Researcher: How does a binder cover exposed hydrophobic side chains while satisfying the histidine, acids and backbone groups among them? That is the problem at this site on a DUF7736 domain-containing protein.

The target is: MTREEAVKLAESKWYETQTAEEIVAFQLYEERLCMPFPLFHKAVEEALGRPVYTHEFAGVENLRQEFEAMRKGN

The starting nanobody is: EVQLAESGGGLVEPGGSLRLSCAASGRGFSEYFMGWGRQAPGKQRELVATIDPGGTEYYVDSVKGRFTISRDNAKNTVYLQMNSLKPEDTAVYYCNALRISGGYDMYNSWGQGTQVTVSS

The predicted pose of the binder on its target:
Amino acid sequence: MTREEAVKLAESKWYETQTAEEIVAFQLYEERLCMPFPLFHKAVEEALGRPVYTHEFAGVENLRQEFEAMRKGN
Amino acid sequence: EVQLAESGGGLVEPGGSLRLSCAASGRGFSEYFMGWGRQAPGKQRELVATIDPGGTEYYVDSVKGRFTISRDNAKNTVYLQMNSLKPEDTAVYYCNALRISGGYDMYNSWGQGTQVTVSS
């Protein structure tokens, strides 16, 4: 999506009615942030059940793989 | 935005050394988490070393003690010194730049990669 679309979506506060898993299932697969990063970071930690360093967001493919494994194993 | 150009890859014997360089162009280099990832054939890319804006280094266990990341903010360059190379280190090595600021602002960029081959 475009930068303007992502900002409009973020302004809707769509994430306020979502679980951590629901947030991650959307935002981790979007190229642009559609929500505040601190809230996304917290959702990833909750969904993965572990602390996540900021630098780990450079490796989104690895976070996606871990998230998919958690969903299937649970 | 930042553009990344890796260099220094090549063919080296086991136990040898290589130094990778990554030149970054654009503004705000000192604000970035800089890093190196690698992708071996048939595998997913893995982040192997990072250095944050404050100079704190992070390494995966498989390269600790052998690889050293450093940055030169005056030259907008990040380095990876690779010592005691093993065949298992054979991969394409990618430079990474990650910046997170202003709540909604996350920028993540990868270079084109440089091949490192460790073989007899």

Modeller: Every structure and outcome here is predicted, not measured. Numbering is sequential along each chain, with no antibody scheme.

The binder's CDR3 spans two target patches: Leu98 and Asn108 lie against the helix around Ala58, while Ile100, Gly103, Tyr104 and Met106 cover the region around Phe37. In CDR1, Phe33 meets target Thr54; in CDR2, Thr50 and Tyr58 meet target His55. This design is our first baseline, and all mutations are in the binder.

Researcher: What do Tyr58→Asn, Leu98→Lys and Ile100→Met do?

Modeller: The mutant ranks far lower. It has no reliable placement, so its contacts are unknown. Lys98 would bring charge against target Phe57 and Ala58, and Asn58 removes a ring from target Tyr53 and His55. Either could hurt.

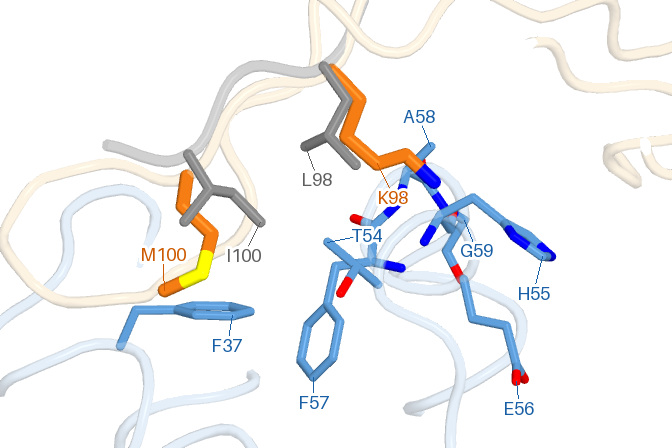
Ile100→Met and Leu98→Lys overlaid on the baseline pose, with old side chains gray, new ones orange and target residues, including Phe37 and Phe57, blue. These views use one predicted model apiece and draw its polar contacts as dashes; the text follows the consensus of the predictions, so the two can differ.

Researcher: And Ile100→Ala, Tyr104→Phe and Asp105→Arg?

Modeller: That ranks lower. Ala100 still meets target Phe37, Phe104 retains target Ala10, Met35 and Pro36, and position 105 stays peripheral. Alanine may bury less surface, but the contacts give no clear explanation.

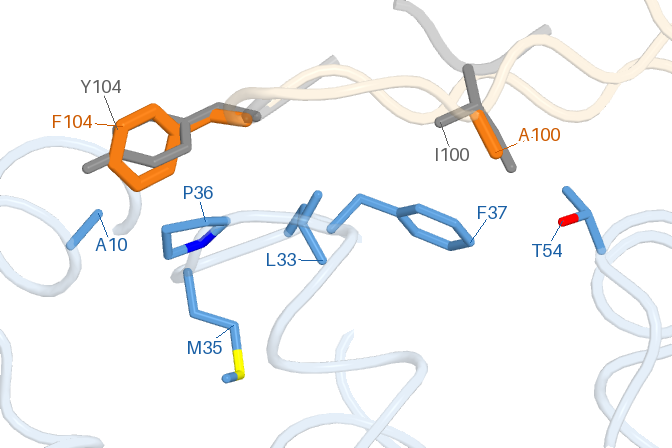
Tyr104→Phe and Ile100→Ala beside target Ala10, Met35, Pro36 and Phe37.

Researcher: What about Phe33→Ile, Leu98→Gln and Gly103→Leu?

Modeller: They are predicted to be strongly deleterious, and no dependable complex emerges. Glutamine would put an amide on a largely nonpolar patch, while Leu103 might disturb the backbone hydrogen bond that glycine makes with target Phe37.

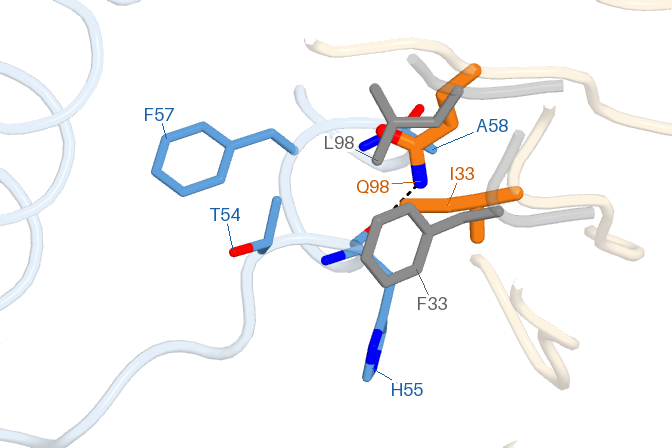
Leu98→Gln and Phe33→Ile beside target Thr54, His55, Phe57 and Ala58.

Researcher: How do Gly103→Ala, Tyr104→His, Asp105→Ser and Asn108→Gln fare?

Modeller: Far lower in rank, with the binding mode unresolved. Histidine may be too polar for target Met35 and Pro36, and the longer glutamine may miss Asn108's hydrogen bond to the backbone of target Ala58.

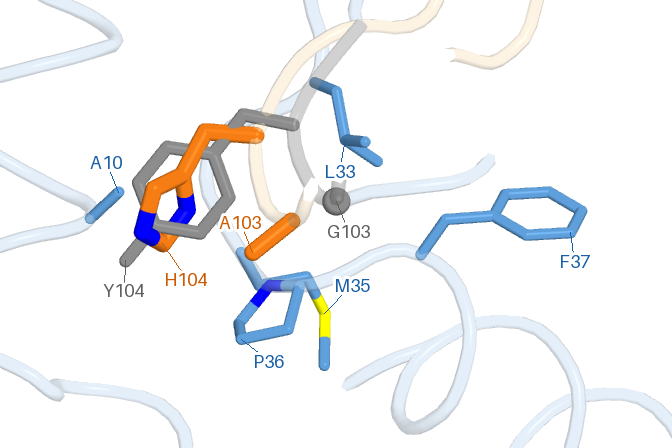
Tyr104→His and Gly103→Ala near target Met35, Pro36 and Phe37.

Researcher: What about Leu98→Phe, Ile100→Leu and Gly103→Asp?

Modeller: This mutant ranks higher and becomes the baseline. Phe98 keeps target Phe57 and Ala58 and trades His55 for Thr54. Leu100 stays against target Phe37, while Asp103 preserves the backbone bond there and adds target Pro36 and Pro38. Fuller coverage plausibly outweighs the hydrogen bonds lost by framework Arg45 and Trp110, though no single mutation can be credited.

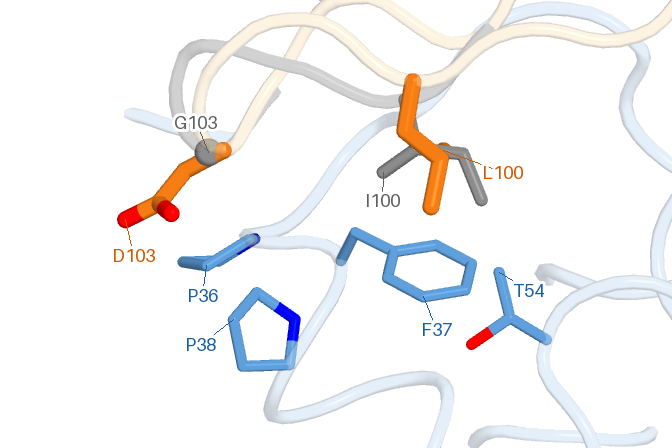
Gly103→Asp and Ile100→Leu beside target Pro36, Phe37 and Pro38.

Researcher: And Phe33→Tyr, Phe98→Leu, Leu100→Ile and Tyr104→Leu?

Modeller: The combination ranks lower. Leu98 returns from target Thr54 to His55, and binder Asp103 loses target Pro38. The other mutated positions keep their partners, so giving up two CDR3 rings may simply loosen the fit.

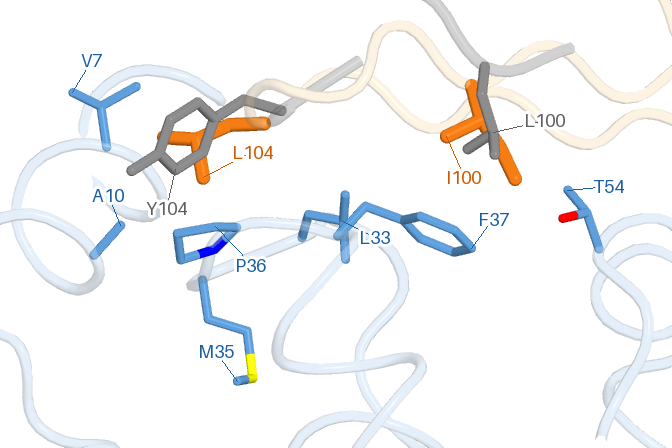
Tyr104→Leu and Leu100→Ile near target Ala10, Met35, Pro36 and Phe37.

Researcher: What if Phe33→Tyr comes with Thr50→Ser?

Modeller: The pair is predicted to be beneficial, and both join the baseline. Position 33 meets target Thr54 and His55 before and after, and position 50 stays against His55. An added hydroxyl and one less methyl may suit this polar spot, but the unchanged contacts cannot confirm that.

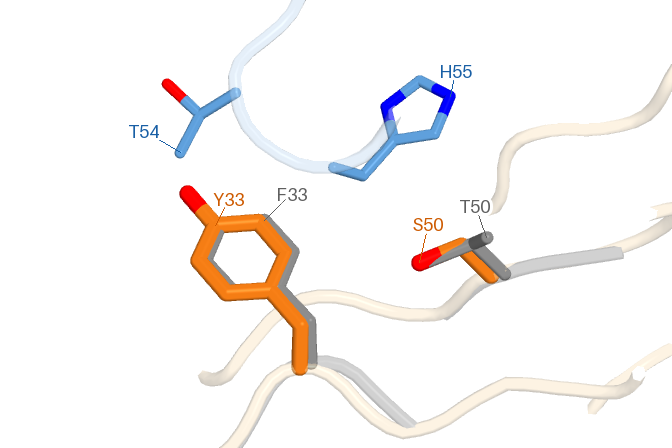
Phe33→Tyr and Thr50→Ser beside target Thr54 and His55.

Researcher: How about Phe98→Met and Asn108→Gly?

Modeller: That ranks far lower. Met98 keeps the ring's partners, but Gly108 loses both the hydrogen bond and the nonpolar contact with target Ala58. Losing that anchor is a plausible cause, although methionine's flexibility could contribute.

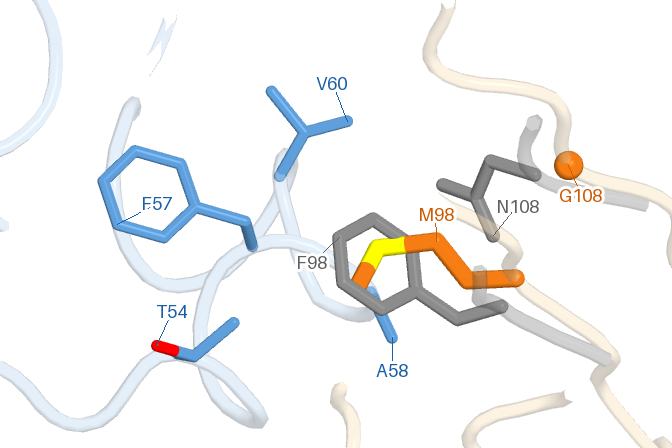
Phe98→Met and Asn108→Gly near target Thr54, Phe57 and Ala58.

Researcher: And Phe98→Gly with Tyr104→Ile?

Modeller: The prediction is strongly deleterious, with no trustworthy pose. Glycine would leave a gap over target Phe57 and Ala58, and isoleucine lacks the flat face that tyrosine offers target Met35 and Pro36.

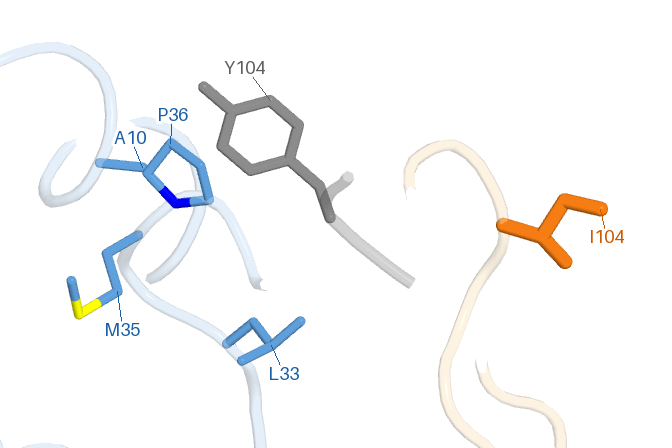
Tyr104→Ile overlaid on the baseline pose near target Ala10, Met35 and Pro36.

Researcher: What comes of Ser50→Tyr, Phe98→Tyr, Leu100→Met and Asn108→Ala?

Modeller: The mutant ranks far lower and cannot be placed reliably. Tyr50 may crowd target His55, Tyr98 may bury a hydroxyl near target Phe57, and Ala108 cannot make asparagine's side-chain hydrogen bond.

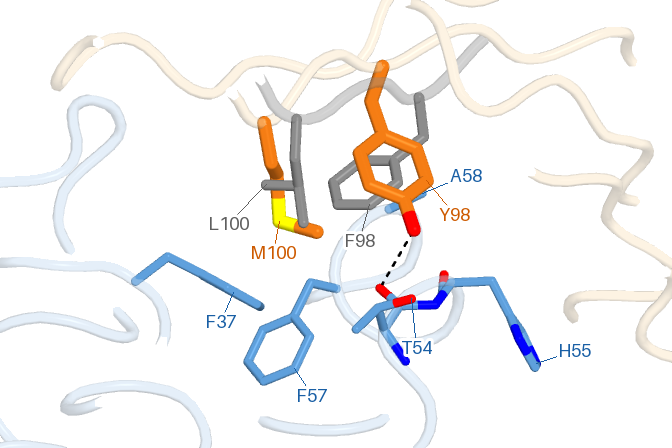
Phe98→Tyr and Leu100→Met near target Phe37, Phe57 and Ala58.

Researcher: And Leu100→Phe, Tyr104→Gly and Asn108→Phe?

Modeller: These also rank far lower, leaving the interface uncertain. Glycine strips the ring from target Met35 and Pro36, while the new rings may be too bulky beside target Phe37 and Ala58.

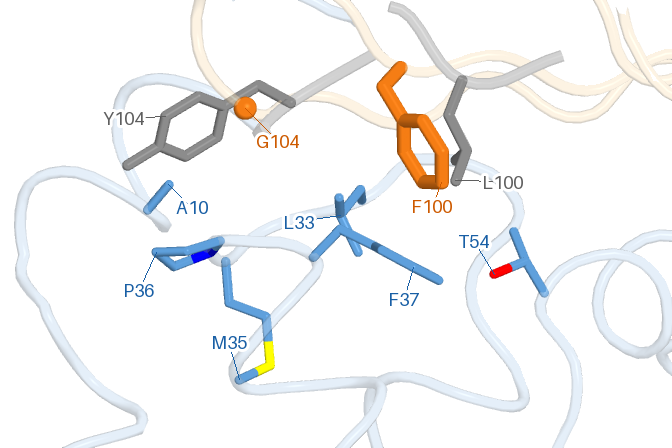
Tyr104→Gly and Leu100→Phe beside target Met35, Pro36 and Phe37.

Researcher: What do Tyr58→Phe, Asn96→Phe and Asn108→Ser do?

Modeller: They are predicted to be deleterious. Phe58 adds target Tyr53, and Phe96, at the base of CDR3, turns a marginal contact into fuller ones with target His55 and Ala58. However, Ser108 loses the hydrogen bond to target Ala58, and framework Leu47 loses its own to target Asn62. Added hydrophobic contact apparently fails to compensate.

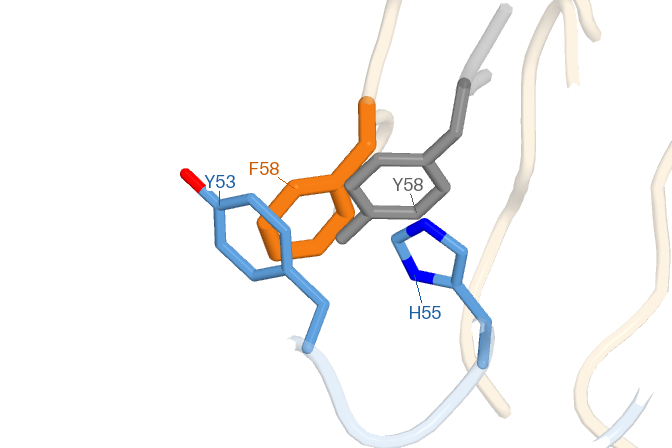
Binder Tyr58→Phe beside target Tyr53 and His55.

Researcher: How about Gly54→Asp, Thr56→Ile, Tyr104→Phe and Asp105→Tyr?

Modeller: This set ranks higher and is carried into the baseline. In CDR2, Thr56 has no stable partner, whereas Ile56 rests against target His55 and forms a backbone hydrogen bond with it. Phe104 keeps tyrosine's contacts, Tyr105 only grazes target Leu33, and Asp54 makes no lasting contact. Ile56 is the likeliest contributor, but it is not tested alone.

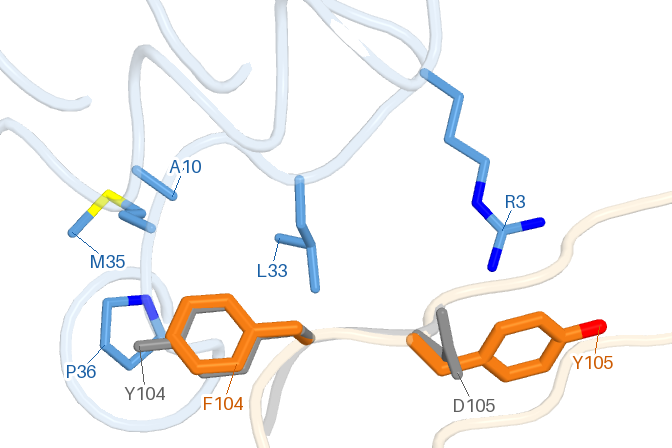
Tyr104→Phe and Asp105→Tyr near target Arg3, Ala10, Leu33, Met35 and Pro36.

Researcher: And Tyr33→Phe, Tyr58→Lys, Asn96→Gln and Phe98→His?

Modeller: The mutant falls far lower in rank, without a credible pose. Lysine replaces a ring lying against target Tyr53, His55 and Glu56, and histidine brings polarity to target Phe57 and Ala58. Both could spoil the fit.

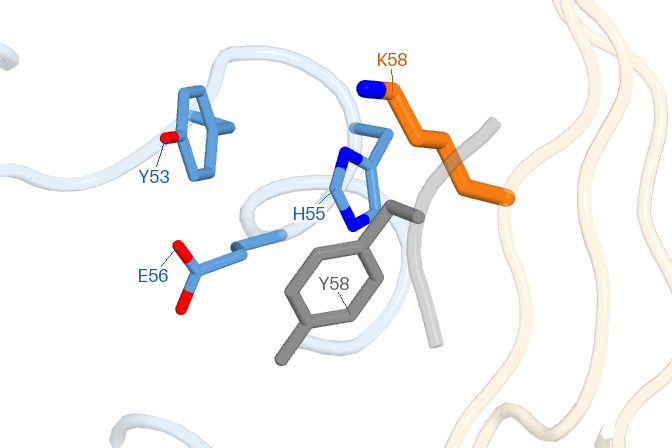
Binder Tyr58→Lys beside target Tyr53, His55 and Glu56.

Researcher: What about Ser50→Thr and Met106→Arg?

Modeller: They are predicted to be strongly deleterious. Arg106 gains hydrogen bonds to the backbone of target Glu30 and Glu31 but gives up Phe37. Thr50 still meets target His55, yet binder Asp52 and Ile56 lose it. Both patches change, so either mutation could be responsible.

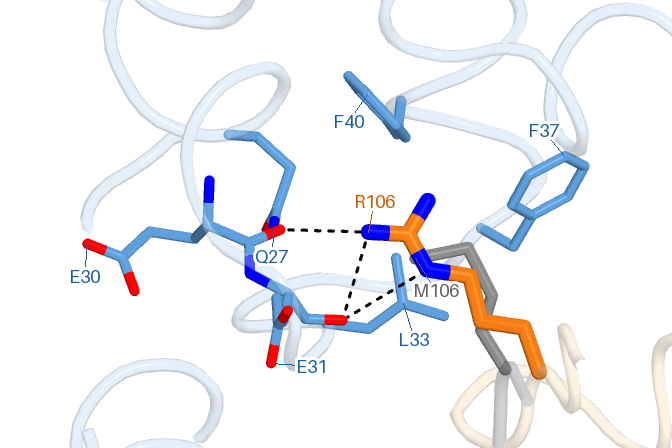
Met106→Arg near target Glu30, Glu31, Leu33 and Phe37.

Researcher: And Ser50→Asp with Ile56→Gly?

Modeller: That ranks far lower. Gly56 loses isoleucine's contact and hydrogen bond with target His55. Asp50 remains against that histidine, where burying a carboxylate may be costly, and a new bond to it from binder Asn96 does not rescue the mutant.

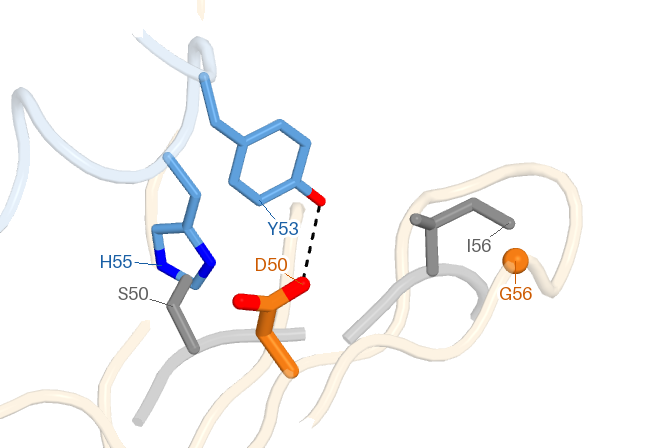
Ser50→Asp and Ile56→Gly beside target Tyr53 and His55.

Researcher: How do Asp52→Asn and Phe104→Ile fare?

Modeller: They rank lower. Where the ring covers target Ala10, Met35 and Pro36, Ile104 merely brushes Leu33 and Met35. In CDR2, positions 52 and 56 both lose target His55, so the cost may be shared.

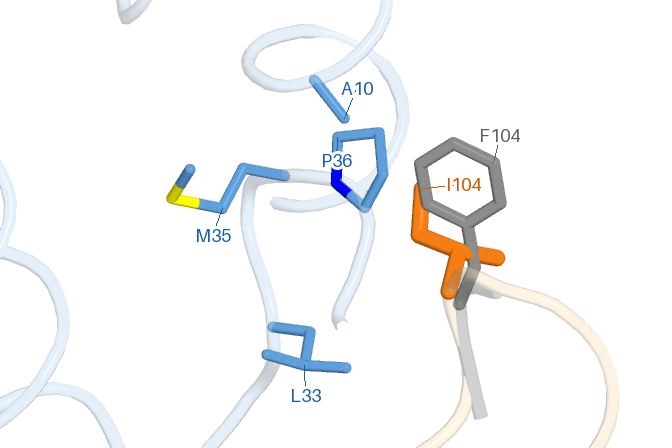
Phe104→Ile near target Ala10, Leu33, Met35 and Pro36.

Researcher: What about Tyr33→Asn, Ser50→Gly, Ile51→Val and Ile56→Leu?

Modeller: The set is predicted to be strongly deleterious. Asn33 loses target Thr54, Gly50 scarcely reaches target His55, Leu56 leaves it, and Val51 remains marginal. Binder Arg45 also loses its salt bridge to target Glu61. The enclosure around the histidine seems to depend on side-chain shape.

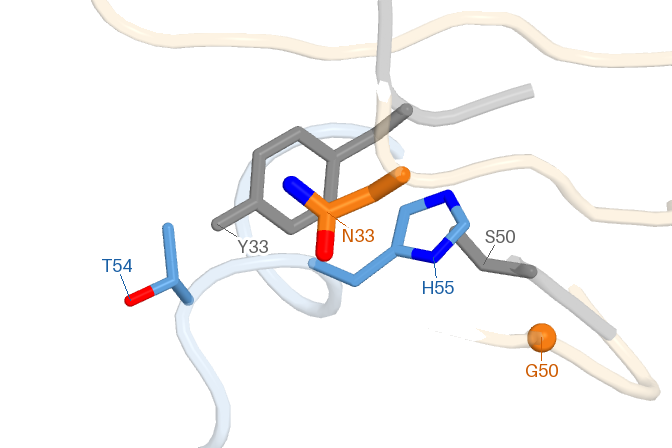
Tyr33→Asn and Ser50→Gly beside target Thr54 and His55.

Researcher: Which design is best overall?

Modeller: The current baseline, which ranks far higher than the start. It carries Phe33→Tyr, Thr50→Ser, Gly54→Asp, Thr56→Ile, Leu98→Phe, Ile100→Leu, Gly103→Asp, Tyr104→Phe and Asp105→Tyr, and its interface is predicted with confidence.

Its sequence is: EVQLAESGGGLVEPGGSLRLSCAASGRGFSEYYMGWGRQAPGKQRELVASIDPDGIEYYVDSVKGRFTISRDNAKNTVYLQMNSLKPEDTAVYYCNAFRLSGDFYMYNSWGQGTQVTVSS

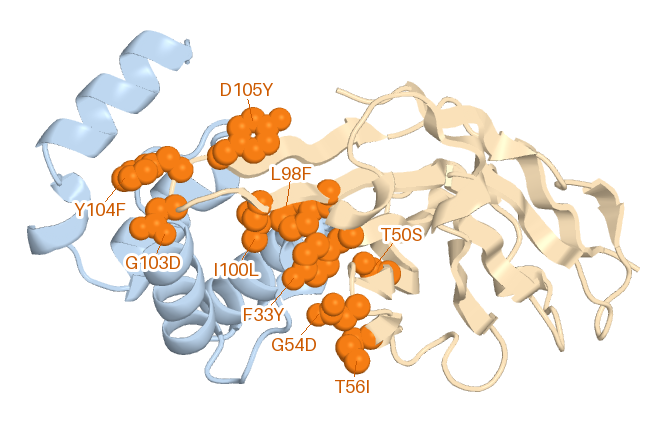
The final complex, with the target pale blue, the binder pale orange and side chains that differ from the start as orange spheres.

Researcher: So what does this target want from a binder?

Modeller: The predictions favor enclosing target His55 with the binder's aromatic Tyr33 and Tyr58, small neutral Ser50, acidic Asp52 and branched Ile56. Along the same target helix, they favor Phe98 over Phe57 and Ala58, Asn108 bonded to Ala58's backbone, and framework support from Leu47 and the Arg45 salt bridge.

At the other patch, they favor hydrophobic Leu100 and Met106 against target Phe37, a backbone hydrogen bond there from Asp103, and phenylalanine or tyrosine at binder position 104 over target Ala10, Met35 and Pro36.

Because the mutations come in groups, these individual preferences are inferences. The predictions argue against polar or tiny residues at binder position 98, bulk or charge at 50, arginine at 106, losing the six-membered ring at 104, and replacing Asn108.